Engineer: The binder covers a patch of strands and neighbouring loops on a DUF2691 domain-containing protein from Bacillales.

Target sequence: MKKIGINFFVNDTIHTDFLLSDILLNMIDLSWYWVRGGGENYQVEGEDYNKILTPLFNDEEVVLTGEKFIERITTTKHYVITADFKAFPTKEDIVKILDYQDFENSSCQLAIIILDTGYVSVYLKDEPIIKGFMEKAKKNGFSNINIIVADSSNPNPSLTT

Starting 63-residue minibinder: MKEEFTPAEQLATRRMISLYRLARRGKLPPNATKEEAFRNFDDFLDYLRENDPELYEWAIARL

Backbone model:
């Protein structure tokens, strides 16, 4: 059966310390362009009781360079409720990715979907990279680590929130 | 009224709404069921209606 990704649960009990960089840092090519899909990600650096939550990314930040994406997820504390990010080798490779078939048929290198503040799925083109994510997940103490496989009993999974 | 809620209240409420929406879309994590998610959301709204009507209205506006 073909290995197509990995899923795991980041934190069962503490959600406010989770960062996207805990999953992605040193696992990605800095030359990739990142496309932000749906999702709710908020900055957590406020102390004002009446403050409206600030999104981690503005509405205009739909396509980001790898440098900007990595800088944002490493330097700004944030709370992830849901996340949808896809990485492409070039801007010209960017296409809409709604399901695994779209991912497989494209140049998209990585799709990360996060649900319910900590259930993470990462889809990847190469088995060695999947193994790298598995080792990082183990090192970070993430739970419920499973390899995602493509077969007739596993329908074309949705890659959106 | 949204300026009267703490960041923690806002985040908790947005998470509950998110889980409800995931249930409607059939996109729940494997450790959850639609029936459980809908029940938990109804219980959450009942709790808010009884204990924090202003946060209840804030939540309803965002469904």
């Amino acid at each position: 059966m073909k290995k197509i990704g990995i899923n795991f649960f980041v934190n069962d009990t503490i959600h406010t310390d989770f960062l996207l960089s805990d999953i992605l840092l040193n696992m990605i090519d800095l030359s990739w362009y990142w496309v932000r899909g749906g999702g709710e990600n908020y900055q957590v650096e406020g102390e004002d009781y009446n403050k409206i939550l600030t999104p981690l990314f503005n509405d205009e930040e739909v396509v980001l360079t790898g440098e900007k994406f990595i800088e944002r997820i490493t330097t700004t504390k944030h709370y992830v409720i849901t996340a949808d990010f896809k990485a492409f080798p070039t801007k010209e490779d960017i296409v809409k990715i709604l399901d695994y078939q779209d991912f497989e048929n494209s140049s998209c290198q990585l799709a990360i979907i996060i649900l319910d503040t900590g259930y993470v799925s990462v889809y990847l083109k190469d088995e060695p990279i999947i193994k790298g994510f598995m080792e990082k997940a183990k090192k970070n103490g993430f739970s419920n680590i499973n390899i995602i496989v493509a077969d007739s009993s596993n329908p074309n999974p949705s890659l959106t929130t | 009224m949204k300026e009267e809620f703490t960041p923690a209240e806002q985040l908790a409420t947005r998470r509950m709404i998110s889980l409800y929406r995931l249930a409607r879309r059939g996109k729940l994590p494997p450790n959850a069921t639609k029936e459980e998610a809908f029940r938990n959301f109804d219980d959450f709204l009942d709790y808010l209606r009884e204990n924090d009507p202003e946060l209840y209205e804030w939540a309803i506006a965002r469904l």

How do they meet?

Analyst: The binder's first helix runs from target Y49 and L53, past Y42 and the acidic E40 and D116, to L115. The following binder loop reaches target Y119, T160 and T161. All structures and binding changes here are computed, not measured.

Engineer: I'm thinking about L11->F + R25->W + K27->E for the binder. Worth it?

Analyst: Probably not; binding is predicted to fall sharply. Binder L11 originally nestles against target Y42, L53 and Y79, while R25 and K27 hydrogen-bond to the target's tail. The mutant has no reliable bound arrangement, so contacts cannot identify the cause.

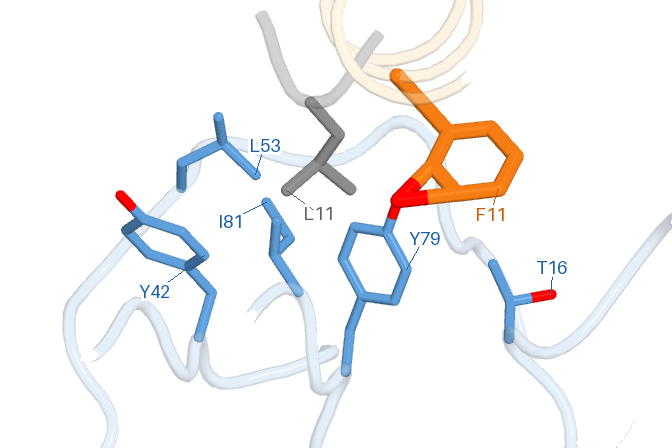
Binder L11->F near target Y42, L53 and Y79, with the old side chain gray, the new one orange and target residues blue. Only one of the repeated predictions is pictured each time, with dashes for its possible hydrogen bonds; some don't hold up in repeat predictions, and the text doesn't count them.

Engineer: Is P7->I + I60->M something I'd regret ordering?

Analyst: No, predicted binding improves greatly, making this the incumbent, the design that further mutations build on. In the first helix, position 7 trades target Y49 for L53, plausibly a good hydrophobic partner for isoleucine. Position 60, in the third helix, has no lasting target contact either way, though the mutations' effects aren't separated.

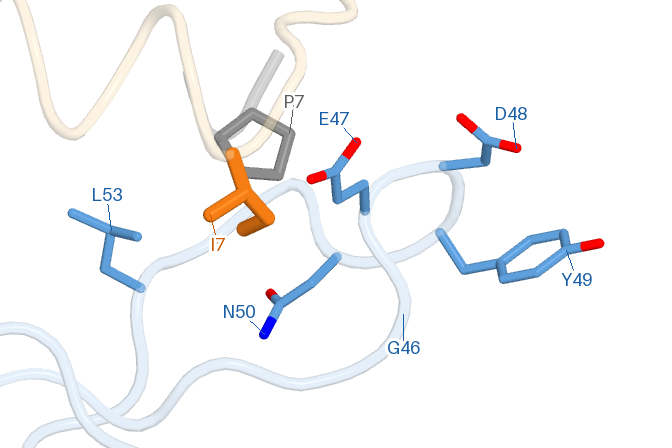
Binder P7->I near target D48, Y49 and L53.

Engineer: Classify L11->I + L19->M + R25->A for affinity: enhancing, neutral or detrimental?

Analyst: Detrimental, by prediction. Binder I11 keeps target L53 and Y79 but loses Y42, and alanine cannot replace arginine's hydrogen bond to the target T161 backbone. Position 19 still rests against target D116. New contacts between the binder loop and target F9 apparently don't compensate.

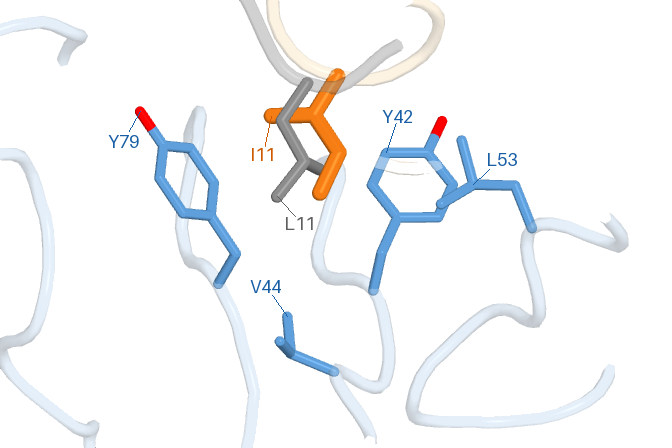
Binder L11->I near target Y42, L53 and Y79.

Engineer: I only have budget for improved binding. Does E4->R + L11->N + R15->K qualify?

Analyst: It doesn't; predicted binding drops steeply, and no dependable complex emerges. Binder E4 has no stable contact to lose. Polar asparagine may suit leucine's hydrophobic site poorly, and lysine may not reproduce R15's salt bridge to target D116, but both are inferences.

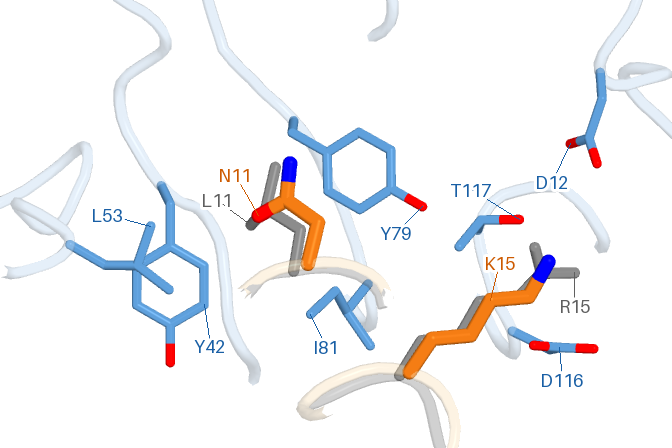
Binder R15->K + L11->N laid onto the earlier design's pose, near target Y42, L53, Y79 and D116.

Engineer: Does Q10->L + R14->M + R25->N reduce affinity?

Analyst: Yes, a large reduction is predicted. Binder L10 gains packing but gives up the incumbent's hydrogen bond to the target K51 backbone. Uncharged M14 touches target L53, abandoning Y42 and the E40 salt bridge, and binder N25 loses target T161. Added packing seems a poor exchange for these polar links.

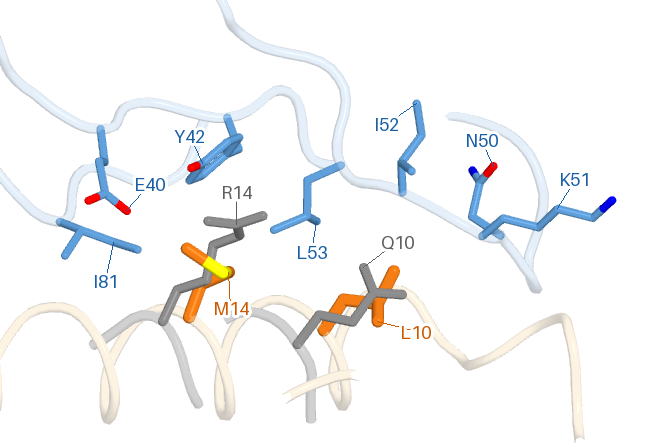
Binder R14->M + Q10->L near target E40, Y42, K51 and L53.

Engineer: Could you tell me how binding shifts, if at all, with E4->N + R25->K + A32->R?

Analyst: It shifts upward in the prediction, so these join I7 and M60 in the incumbent. Loop position 32 gains a salt bridge to target D116, lysine preserves the bond to the target T161 backbone, and binder N4 grazes target N50. The new charge pair is a plausible contributor, though it isn't isolated.

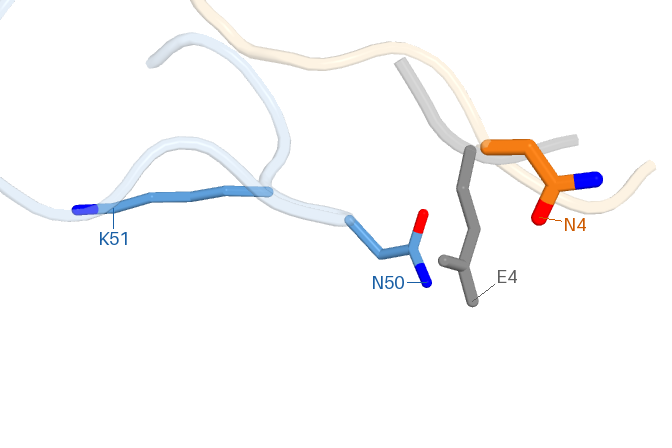
Binder E4->N near target N50 and K51.

Engineer: Would Q10->Y + L19->R be worth it?

Analyst: Probably not; binding is predicted to fall a long way. Tyrosine lies against target K51 and L53 without glutamine's backbone hydrogen bond. Binder R19 gains a salt bridge to target D116 while binder R15 loses its own, suggesting that the arginines compete for that carboxylate.

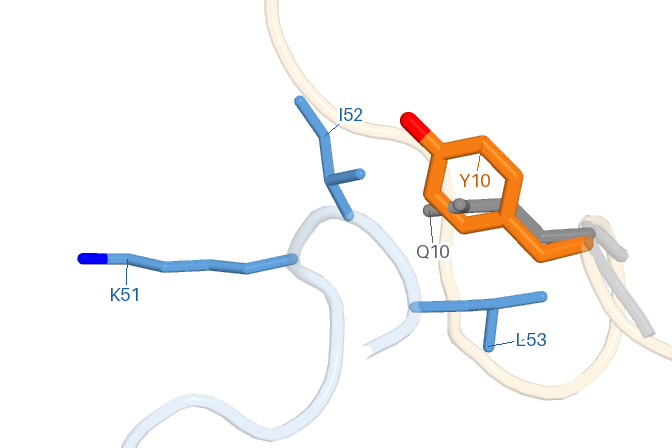
Binder Q10->Y near target K51, I52 and L53.

Engineer: Would I regret ordering L22->I + K25->D?

Analyst: Probably; modelled binding gets worse. Late in the first helix, I22 still meets target L115, but D25 loses target T161, perhaps because aspartate is short and cannot donate lysine's hydrogen bond. Binder R15's salt bridge to target D116 also disappears.

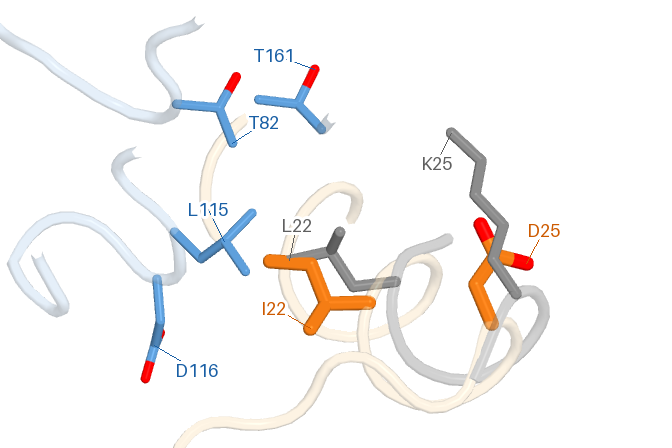
Binder L22->I + K25->D near target L115, D116 and T161.

Engineer: Is N4->R + I7->A enhancing, neutral or detrimental?

Analyst: Detrimental to predicted affinity. In the incumbent, I7 lies against target D48, K51 and L53, whereas alanine meets only N50. Binder R4 loses asparagine's light touch on target N50. The result fits a need for hydrophobic bulk at position 7.

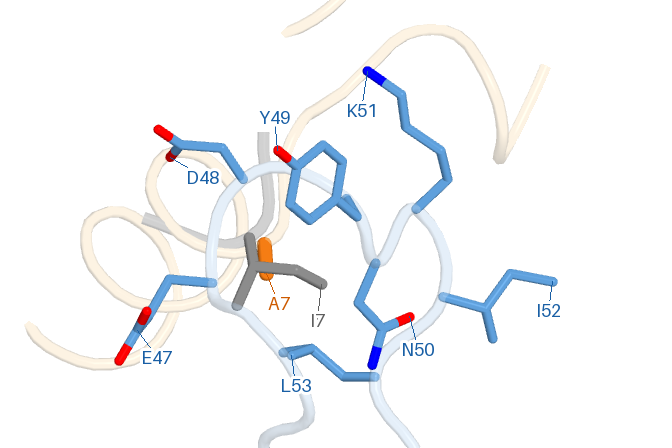
Binder I7->A near target D48, N50, K51 and L53.

Engineer: Does A8->L + L11->F + S18->P earn a place in my budget?

Analyst: It doesn't; computed binding goes far down, with no trustworthy placement on the target. In the incumbent, A8 and S18 only skim the surface. Proline could disrupt the first helix, and phenylalanine could crowd target Y42, L53 and Y79, but neither explanation is established.

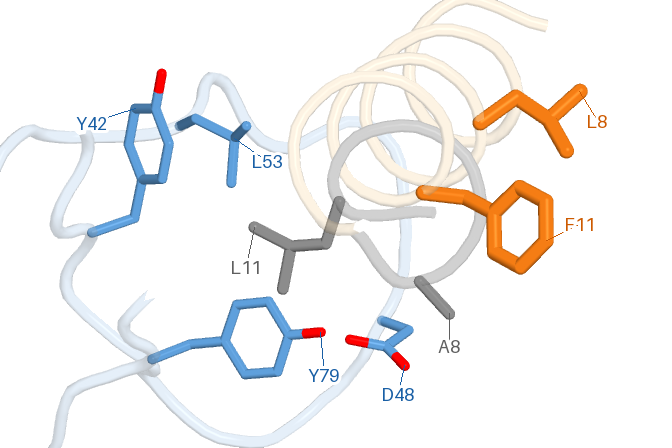
Binder L11->F + A8->L laid onto the earlier design's pose, near target Y42, D48, L53 and Y79.

Engineer: Does K25->H + K27->N + P30->Y lower affinity?

Analyst: Yes, it is expected to. Binder N27 still hydrogen-bonds to target T160, through that residue's backbone, and binder Y30 keeps target Y119 while adding a bond to N144. Histidine, however, loses target T161, possibly because it lacks lysine's reach.

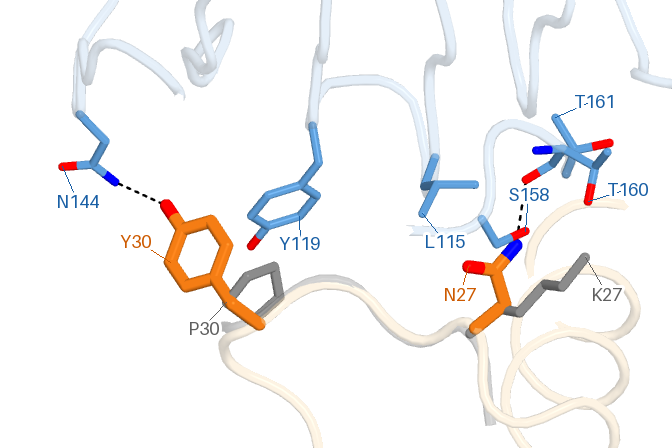
Binder K27->N + P30->Y near target Y119, N144 and T160.

Engineer: How does binding shift with R21->V + K27->A?

Analyst: Sharply downward, in the prediction. Helix position 21 loses a faint contact with target E40, and position 27 exchanges its hydrogen bond to target T160 for a brush with L115. Removing positive charges near an acidic surface may matter, since these small contact changes hardly explain the size.

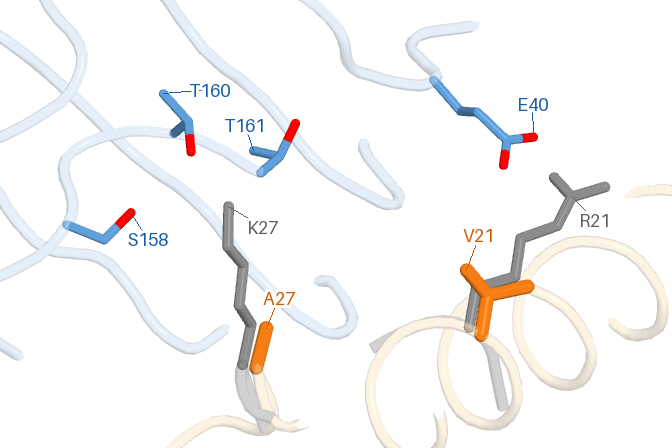
Binder K27->A + R21->V near target E40, S158 and T160.

Engineer: I'm considering F5->A + L22->M. Worth it?

Analyst: Probably not; a large loss of binding is predicted. Binder M22 keeps target L115 and adds D116, while loop position 5 loses only a glancing contact with target N50. The contacts don't explain this result.

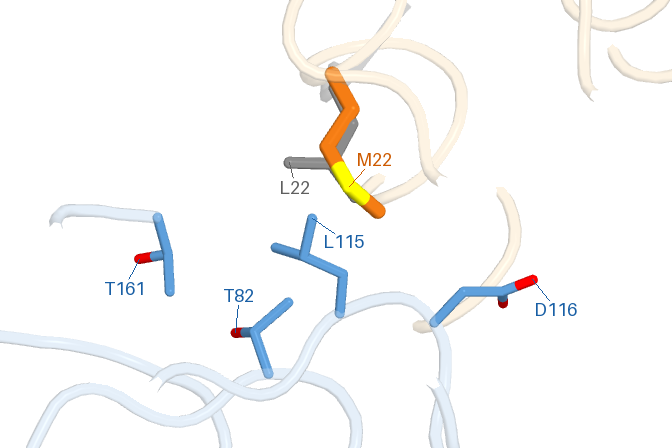
Binder L22->M near target T82, L115 and D116.

Engineer: Is L11->I + L22->T an order I'd regret?

Analyst: Probably; predicted binding weakens. Isoleucine again loses target Y42, suggesting that leucine's branching fits better. The smaller, polar T22 only grazes target L115, T82 and T161, and binder R14 loses its salt bridge to target E40.

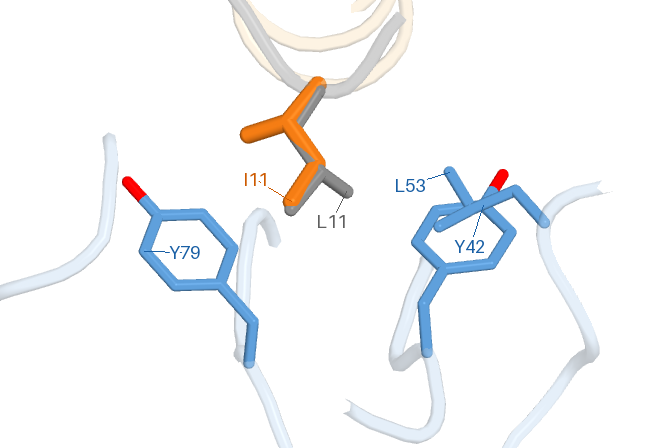
Binder L11->I near target Y42, L53 and Y79.

Engineer: How would you classify N4->K + K27->V + P29->A?

Analyst: Detrimental to computed affinity. Valine rests on target L115, but its side chain cannot hydrogen-bond to T160. Binder A29 keeps target Y119 but loses L115, which binder L22 also leaves. The salt bridge to target E40 goes too, and new contacts at the binder's N-terminus seem insufficient to compensate.

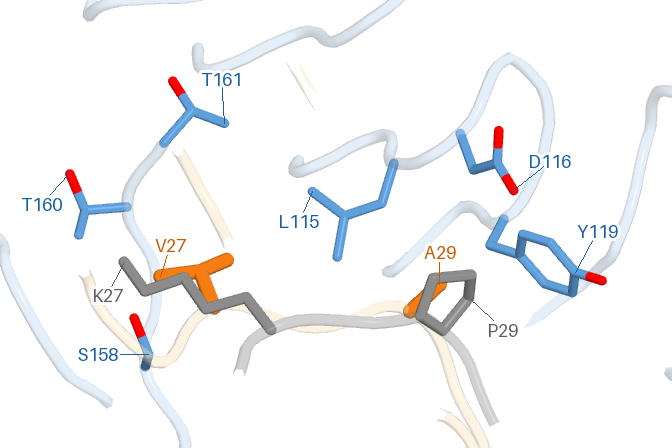
Binder K27->V + P29->A near target L115, Y119 and T160.

Engineer: On my improvements-only budget, does R15->Q + P29->S qualify?

Analyst: It doesn't; expected binding goes down. Neutral glutamine stays against target T117 and bonds to Y79, but forfeits the D116 salt bridge. Binder S29 hydrogen-bonds to target D116 while losing L115. Those new bonds apparently don't repay the losses.

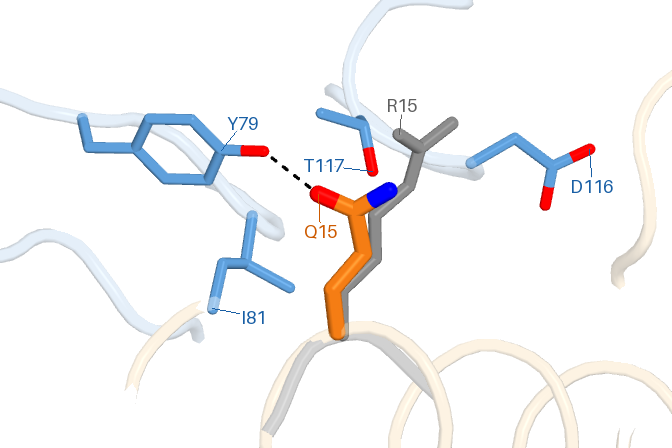
Binder R15->Q near target Y79, D116 and T117.

Engineer: Does R15->W + P30->G reduce affinity?

Analyst: No, predicted affinity is about the same, and the incumbent stays. Tryptophan lies against target I81 and T117 and hydrogen-bonds to D116, which may offset the missing salt bridge. Glycine keeps only a trace of proline's contact with target Y119.

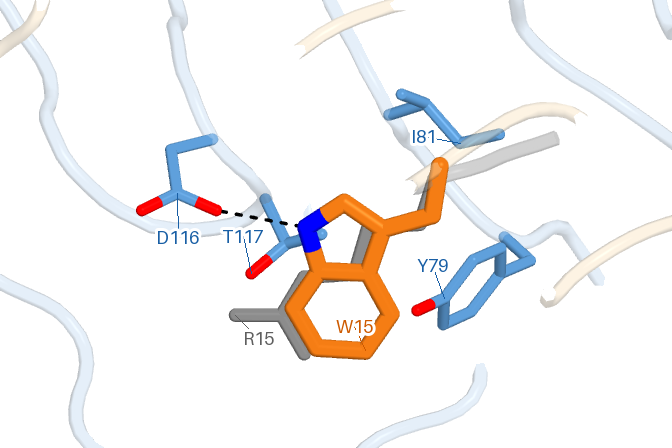
Binder R15->W near target I81, D116 and T117.

Engineer: Could you tell me whether binding shifts with N4->T + Q10->W?

Analyst: It is predicted to shift far downward. Position 4 still brushes target N50. Tryptophan meets target I52 and L53 but loses the K51 backbone bond. Its bulk may also displace neighbours, as binder I7 stops packing against target K51, and binder R14 against target Y42.

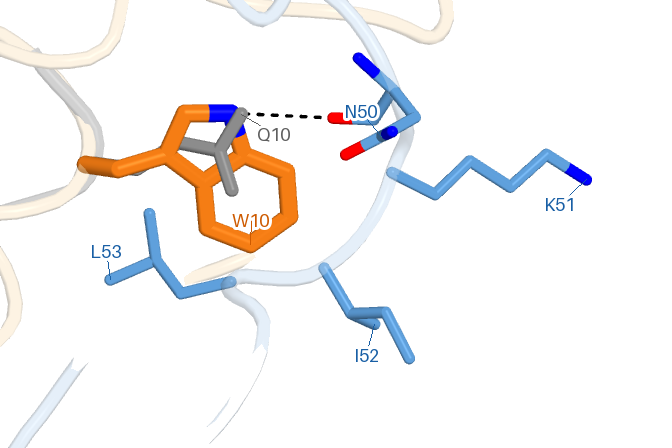
Binder Q10->W near target K51, I52 and L53.

Engineer: Which design comes out best overall?

Analyst: The one carrying E4->N + P7->I + R25->K + A32->R + I60->M. It is predicted to bind far better than the start, with a confidently modelled interface.

Its sequence: MKENFTIAEQLATRRMISLYRLARKGKLPPNRTKEEAFRNFDDFLDYLRENDPELYEWAMARL

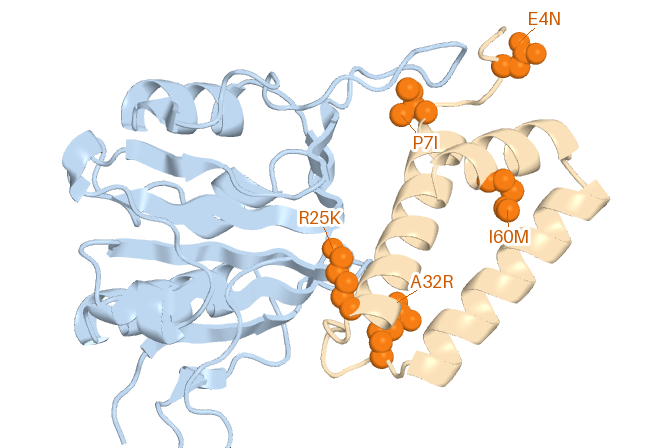
The whole final complex, with the target pale blue, the binder pale orange and side chains that differ from the start as orange spheres.

Engineer: What does this target want from a binder?

Analyst: The predictions favor a helix combining fitted hydrophobic side chains with specific polar links, though grouped mutations make each preference an inference. That means isoleucine at binder position 7 against target L53, and leucine at 11 among target Y42, L53 and Y79. Binder Q10 bonds to the target K51 backbone, and binder L22 covers target L115.

They also favor binder R14 opposite target E40, and binder R15 and R32 opposite target D116, with tryptophan apparently tolerated at 15. Long, positive hydrogen-bond donors at binder positions 25 and 27 suit target T161 and T160, while binder P29 and P30 rest on target Y119.

The designs predicted to bind worse argue against hydrophobic or aromatic replacements for binder Q10, reshaping L11, shrinking I7, putting proline in mid-helix, adding a competing arginine at 19, and removing the positive side chains at 14, 25 or 27.